The target is an Arc family DNA-binding protein from Pseudomonas.

Target sequence: MSREDSQFKLRMPAELREKVEASAKEAKRSLNAEIVARLEDSLAEVSPPQTLLPAAKAKELAAASRQKISSVIKNRVAENVSRAIRFGHASTEIEVRDLELEFLSDKAFDELSASISSYLNDAGYVAEWDGPLYLSVSFEDS

Starting nanobody, numbered sequentially along its chain: QVQLVESGGGLVQVGGSLRLSCVVSGSIPSDSYMGWYRQAPGKRREMVADITYGGRKFYAGSVKGRFTISRDNAKKTSYLQMNNVKPEDTGVYYCRLLSLHRYWGQGTQVTVSS

This is the structural model for those sequences.
């Protein structure tokens, strides 16, 4: 961010401001830096590619995307476990084929799957992967 | 209509080897996955191995290093090579094809005896 950049006043709903301030605190940066970063990310997503990214930047963005994939899977687990609870089931199966995990490197897949398994194990679940296709989650008494 | 036929099951001694085959009737899409699951009495059906159309392989931890999955796309066949079998490998083994839908075979019994 250049210190020569122009400034303007932005009116934000209080609830949105609180969420953005919390996110900025978690990221250990100012409110202004958090807002600028989010706008840059949003505009990059809608802009057509004009040039090839440097490989170092592509690696960084791919790593960030893998963190988003982890959040997607965790959300699906929560949704499927909630449904299993409503029907009195003690297990559920989460579909992940649409996330194209088979195209991750062996290292990236192993790290992603191990991280999610550890997260679930720490919460008391048994997690079992069928490669890039399914994640089975059970919560029976042992 | 897709049908899966397993073969090669039977009795095998602890430490021995057995090879299962699964032949698919009908078309196999190029984005398909072939896999093997097993079910022991009183247990849930569990994944054993899976293989992508391009040959990338995935295994359950309990069989890694002992079992090998492979596929021959021209023959519409998957294979499960079971080496150094243990009593806990006993169960009904099911072939699975995942394409637009998930298709199961009827199962083949594998019994490991001492």
């Amino acid at each position: 961010m250049s210190r020569e950049d122009s400034q303007f006043k932005l009116r934000m709903p209080a609830e949105l401001r609180e969420k953005v301030e919390a996110s900025a605190k978690e990221a250990k940066r100012s409110l202004n830096a958090e807002i600028v970063a989010r706008l840059e990310d949003s505009l990059a997503e809608v802009s057509p590619p004009q040039t090839l990214l440097p490989a170092a930047k592509a690696k960084e963005l791919a790593a960030a995307s893998r963190q988003k994939i982890s959040s997607v899977i965790k959300n699906r687990v929560a949704e499927n476990v909630s449904r299993a609870i409503r029907f009195g089931h003690a297990s559920t199966e989460i579909e992940v084929r649409d996330l194209e995990l088979e195209f991750l490197s062996d290292k990236a897949f192993d790290e992603l799957s191990a991280s999610i398994s550890s997260y679930l194990n720490d919460a008391g679940y048994v997690a079992e992967w069928d490669g890039p296709l399914y994640l089975s989650v059970s919560f029976e008494d042992s | 209509q897709v049908q899966l036929v397993e073969s090669g099951g039977g009795l095998v001694q602890v430490g021995g080897s057995l090879r299962l085959s699964c032949v698919v009737s009908g078309s196999i899409p190029s984005d398909s996955y072939m896999g093997w699951y097993r079910q022991a009495p009183g247990k849930r059906r569990e994944m054993v191995a899976d293989i992508t159309y391009g040959g990338r392989k995935f295994y359950a931890g309990s069989v890694k290093g002992r079992f090998t999955i492979s596929r021959d796309n021209a023959k519409k066949t998957s294979y499960l090579q079971m080496n150094n079998v243990k009593p806990e490998d006993t169960g009904v083994y099911y072939c699975r094809l995942l394409s637009l839908h998930r298709y199961w075979g009827q199962g083949t019994q594998v019994t490991v005896s001492s």

All structures and outcomes here are computed predictions rather than measurements.

The first variant, D31K, is predicted to fall far short of the starting nanobody, its parent. Binder D31, in CDR1, makes a salt bridge and a backbone hydrogen bond with target R97. Lysine puts a positive charge beside that arginine, which may be why no reliable complex emerges. The parent, always the best design so far, stays unchanged.

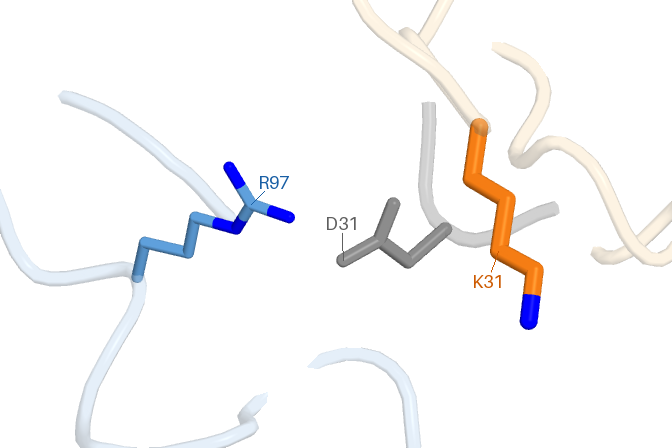
D31K is shown beside target R97, with the old side chain gray, the new one orange and the target blue. These views use one predicted model apiece and draw its polar contacts as dashes; the discussion ignores those that don't recur across predictions.

Under D50K+R96K+R102T, interaction with the target is predicted to be strongly disfavoured. In the parent, binder D50 and R96 both lie near target D130, the first as a like charge and the second in a salt bridge. Binder R102 pairs with target E93 and also contacts Y134. The variant cannot be placed with confidence, and no single swap can take the blame.

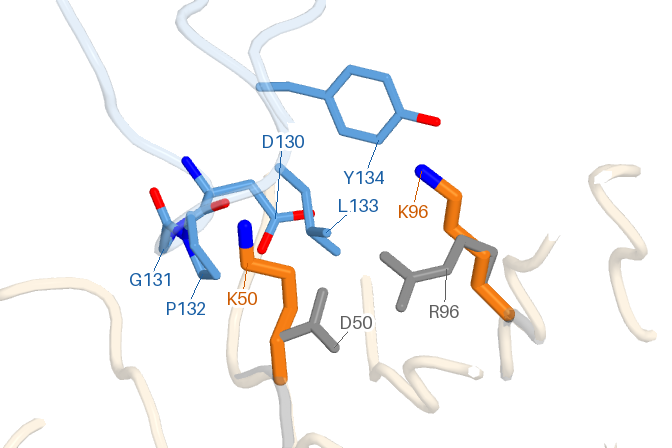
D50K and R96K are laid onto the parent's pose near target D130 through Y134.

With D31R, the modelled binder is much looser than the parent and has no dependable position on the target. Like lysine, arginine replaces an attraction to target R97 with a likely repulsion, so D31 stays.

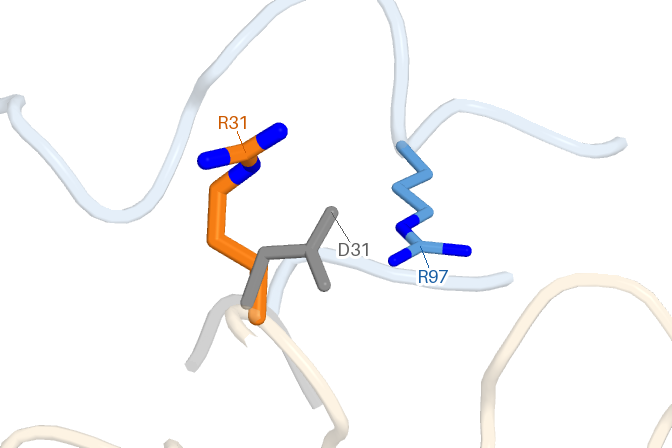
D31R is overlaid on the parent's pose beside target R97.

D50N underperforms the parent by a wide predicted margin. Removing the binder's negative charge next to target D130 looks sensible, and asparagine nearly preserves the shape, yet the whole complex becomes uncertain. The contacts do not explain this; perhaps D50 helps organise nearby binder side chains.

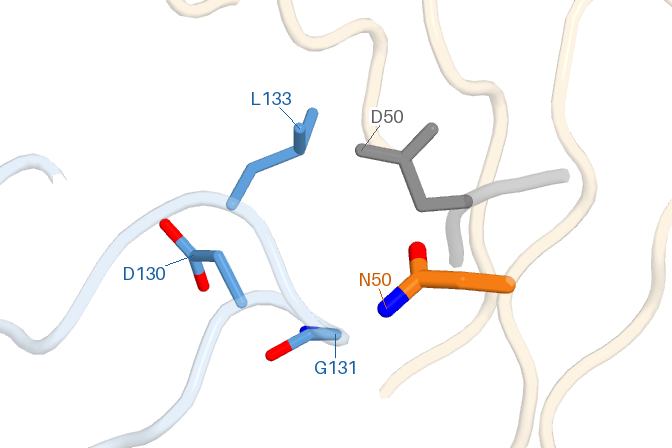
D50N appears with target D130, G131 and L133.

Binding is expected to be heavily disfavoured under D31Y+R56L+F58Y. In the parent's CDR2, R56 forms a salt bridge with target D106 and hydrogen bonds to the backbone of E102 and L104, while binder F58 rests on target F109, G131 and P132. Leucine cannot supply those polar bonds, and tyrosine at 31 offers target R97 no charge. Either loss could contribute to the lack of a credible complex.

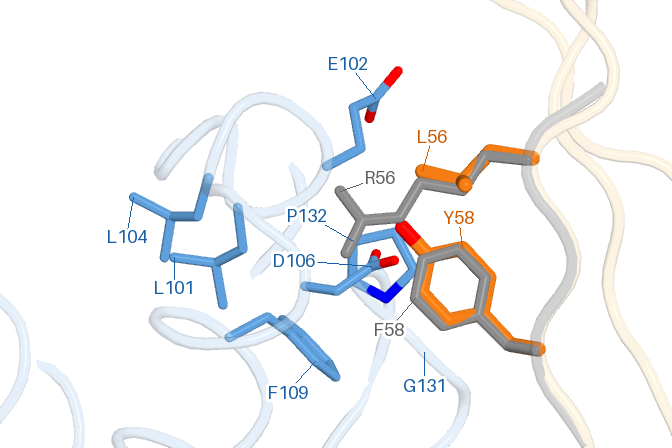
R56L and F58Y are laid onto the parent's pose near target E102, L104, D106, F109 and P132.

R102I gives a binder predicted to be looser than the parent. Binder R102, in CDR3, forms a salt bridge with target E93 and both packs against and hydrogen bonds to Y134. Isoleucine can offer only nonpolar contact, which may be why its complex is left unresolved.

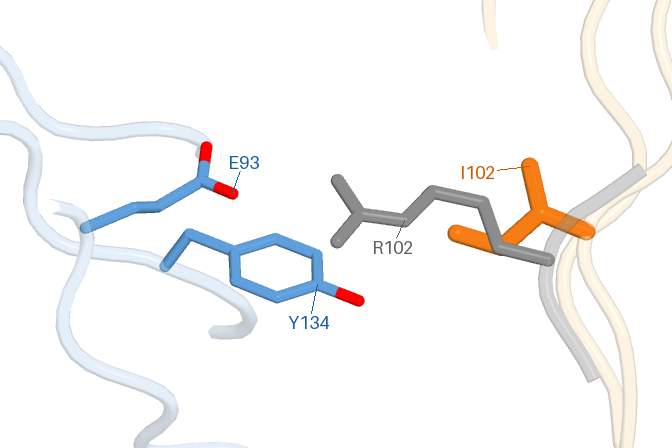
R102I is drawn with target E93 and Y134.

Y33F+R102D is computed to underperform the parent. In CDR1, F33 gives up the tyrosine's hydrogen bond to target E102, keeps the packing against R97, E102 and L133, and adds P132. Binder Y37 gains packing against target D130. However, binder D102 holds no lasting contact, plausibly because target E93 repels it. The salt bridge from binder D31 to target R97 also goes, as does the contact of binder L98 with target Y134. Neither swap is kept.

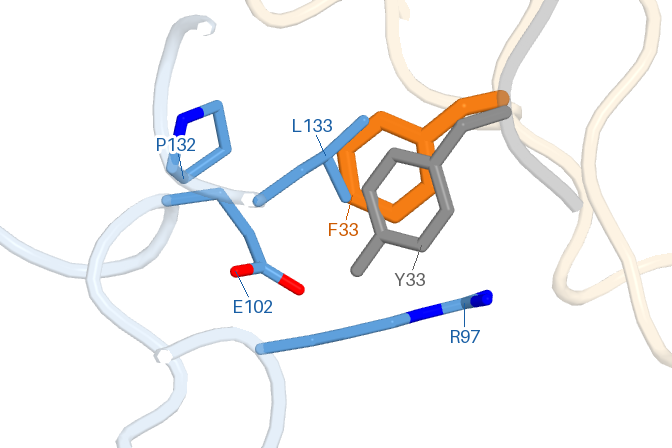
Y33F is shown among target R97, E102, P132 and L133.

Under Y33F+F58W, interaction with the target is predicted to be favoured. Binder F33 lies against target E102, P132 and L133, while the larger W58 retains target F109, G131 and P132 and also reaches E102. Broader aromatic packing may outweigh the losses, which include binder D31's salt bridge to target R97 and binder R102's hydrogen bond to target Y134. Neither swap is tested alone, and the pair becomes the new parent.

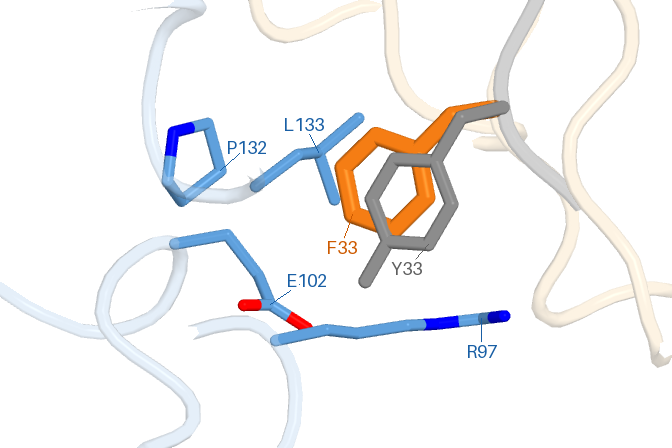
The Y33F swap of this variant appears with target R97, E102, P132 and L133.

With D31E+S99N, binding is expected to be looser than in the new parent. Both binder positions keep their backbone hydrogen bonds to target R97. Binder F33 even regains contact with R97, and binder R102 its hydrogen bond to target Y134, so the contacts leave the decline unexplained.

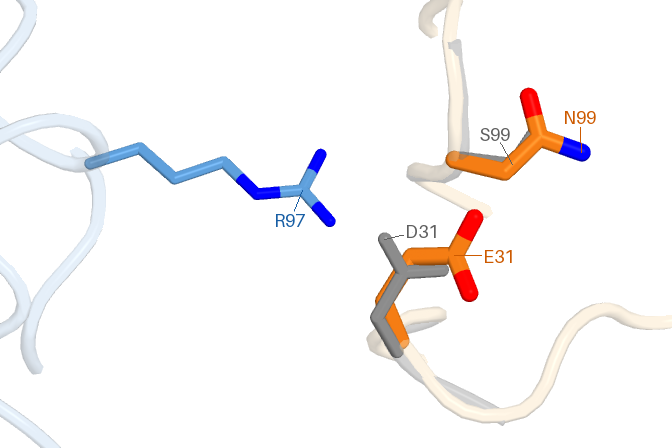
D31E and S99N are drawn beside target R97.

D50E+R56T+R96E trails far behind the parent in the prediction, with no trustworthy arrangement of the two proteins. Binder E96 turns a salt bridge with target D130 into a likely repulsion, and E50 lengthens an acid already touching D130. Binder T56 is probably too short to replace arginine's bonds to target E102, L104 and D106. Their separate costs are unknown.

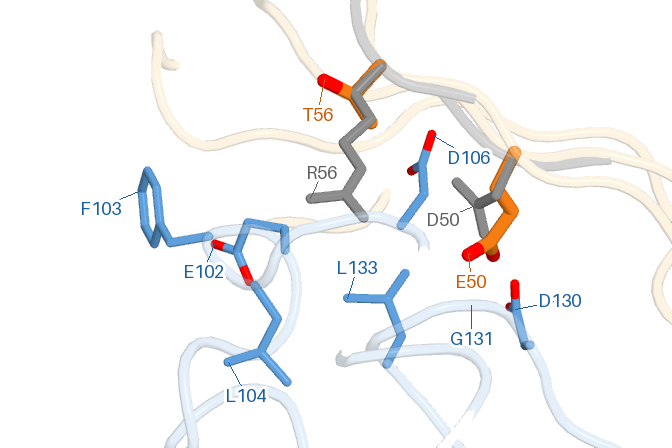
R56T and D50E are overlaid on the parent's pose near target E102, L104, D106 and D130.

Under D50S, the computed interaction is strongly disfavoured. Binder D50 sits against target D130 despite their shared charge, and with a small, neutral serine the complex loses definition. Together with D50N, this suggests that the aspartate does something useful that its target contacts do not reveal.

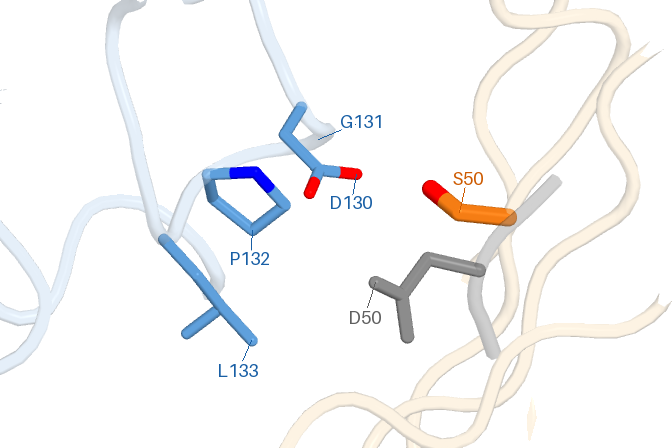
D50S is shown near target D130, G131, P132 and L133.

S32T yields a binder modelled as far looser than the parent. Binder S32, in CDR1, only grazes target R97, yet one added methyl group leaves no convincing complex. So faint a contact cannot account for this, though a branched side chain might disturb the loop.

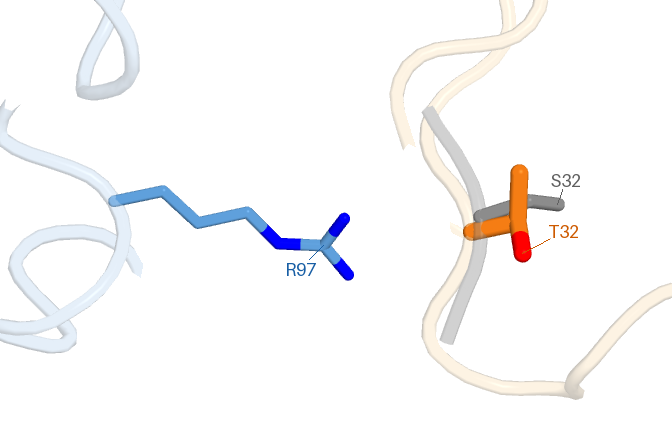
S32T appears next to target R97.

D31I+R56Y+R96N is predicted to underperform the parent severely, and its placement is uncertain. It alters binder D31 beside target R97 and removes the arginines that pair with target D106 and D130. Losing both salt bridges is a plausible cause, although the swaps are not separated.

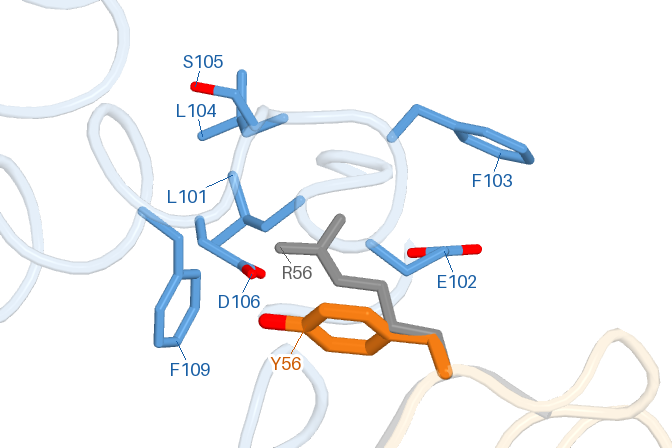
R56Y is laid onto the parent's pose near target L101 through D106 and F109.

Interaction is expected to be sharply disfavoured under F33P. The parent's ring covers target E102, P132 and L133, whereas the variant finds no well-defined fit. Proline both removes the aromatic surface and constrains the backbone, and either could matter.

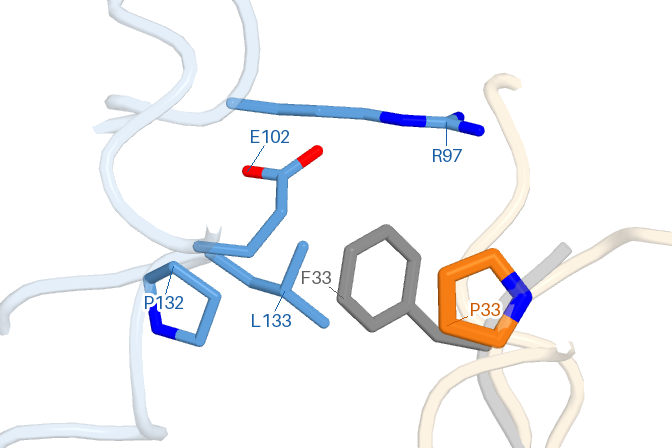
F33P is overlaid on the parent's pose with target R97, E102, P132 and L133.

With D31R+D50N+L98F, predicted binding is much looser than the parent's. Binder R31 keeps the backbone hydrogen bond to target R97, while N50 only brushes target D130, G131 and L133. Binder F98 still lies against target L133 and Y134, but trades packing on R97 for a backbone hydrogen bond. Binder R102 recovers its hydrogen bond to Y134, yet binder R96 loses its salt bridge to D130. This hints, without proving it, that D50 helps position R96.

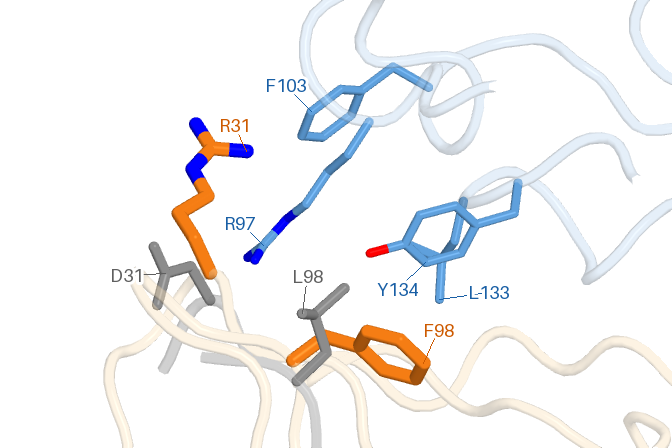
L98F and D31R are drawn with target R97, F103, L133 and Y134.

T52N is predicted to outperform the parent. In CDR2, T52 hardly reaches target E102, whereas N52 hydrogen bonds to it, probably because the amide carries a donor farther from the backbone. Binder F33 also regains packing against target R97. The swap joins Y33F+F58W in the parent.

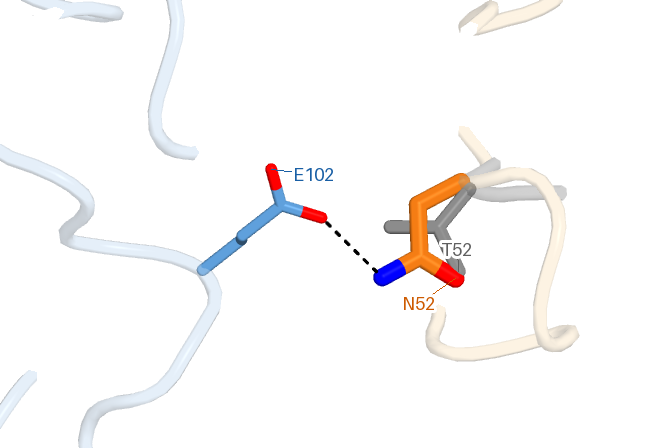
T52N is shown beside target E102.

Under P29S+S99D+L100G, the modelled interaction is favoured over the parent's. Binder positions 29, in CDR1, and 100, in CDR3, have no persistent target contact before or after. Binder D99 loses serine's backbone hydrogen bond to target R97, and binder L98 stops packing there too. The contacts do not explain the gain, though loop shape or longer-range attraction to R97 might. All three swaps are carried forward.

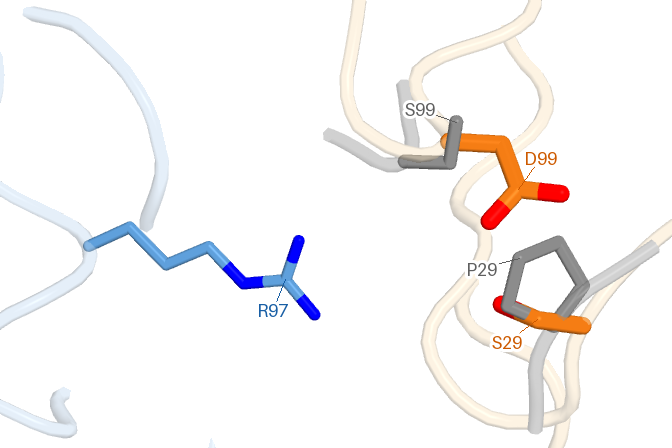
S99D and P29S appear with target R97.

The best design overall is therefore P29S+Y33F+T52N+F58W+S99D+L100G, which is predicted to far outperform the start and has a confidently modelled interface.

Final sequence: QVQLVESGGGLVQVGGSLRLSCVVSGSISSDSFMGWYRQAPGKRREMVADINYGGRKWYAGSVKGRFTISRDNAKKTSYLQMNNVKPEDTGVYYCRLLDGHRYWGQGTQVTVSS

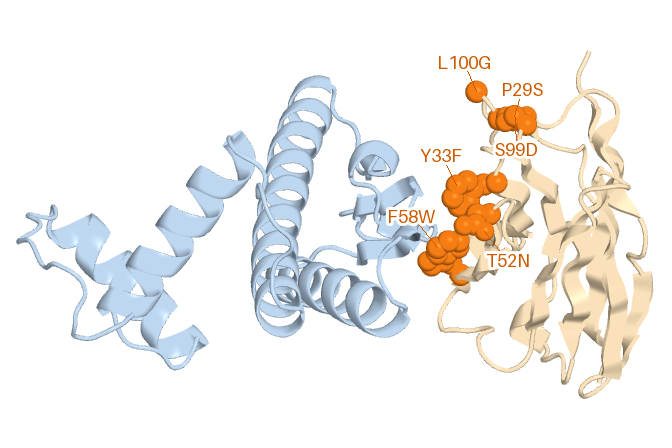
The whole final complex shows the target in pale blue, the binder in pale orange and the side chains that differ from the start as orange spheres.

Against this target, the predictions favour aromatic packing surrounded by well-matched polar groups. Binder F33 and W58 together cover target R97, E102, F109 and G131 through L133, with binder L98 also against L133. Position 52 benefits from a donor that reaches target E102, as asparagine does. Arginines at binder 56, 96 and 102 pair with target D106, D130 and E93 respectively, and every variant replacing one fares worse, though only R102 is tested alone. In the untested framework positions, binder Y37 and M47 contact target D130, and binder R44 bonds to target S138 and E140.

The predictions also favour keeping binder D31 beside target R97, the small S32 next to it, and D50 despite its acidic neighbour on the target. They argue against a positive charge at 31, threonine at 32, proline at 33 and neutralising position 50 with asparagine or serine. The binder's S29, D99 and G100 are favoured as a set, even without a steady contact of their own.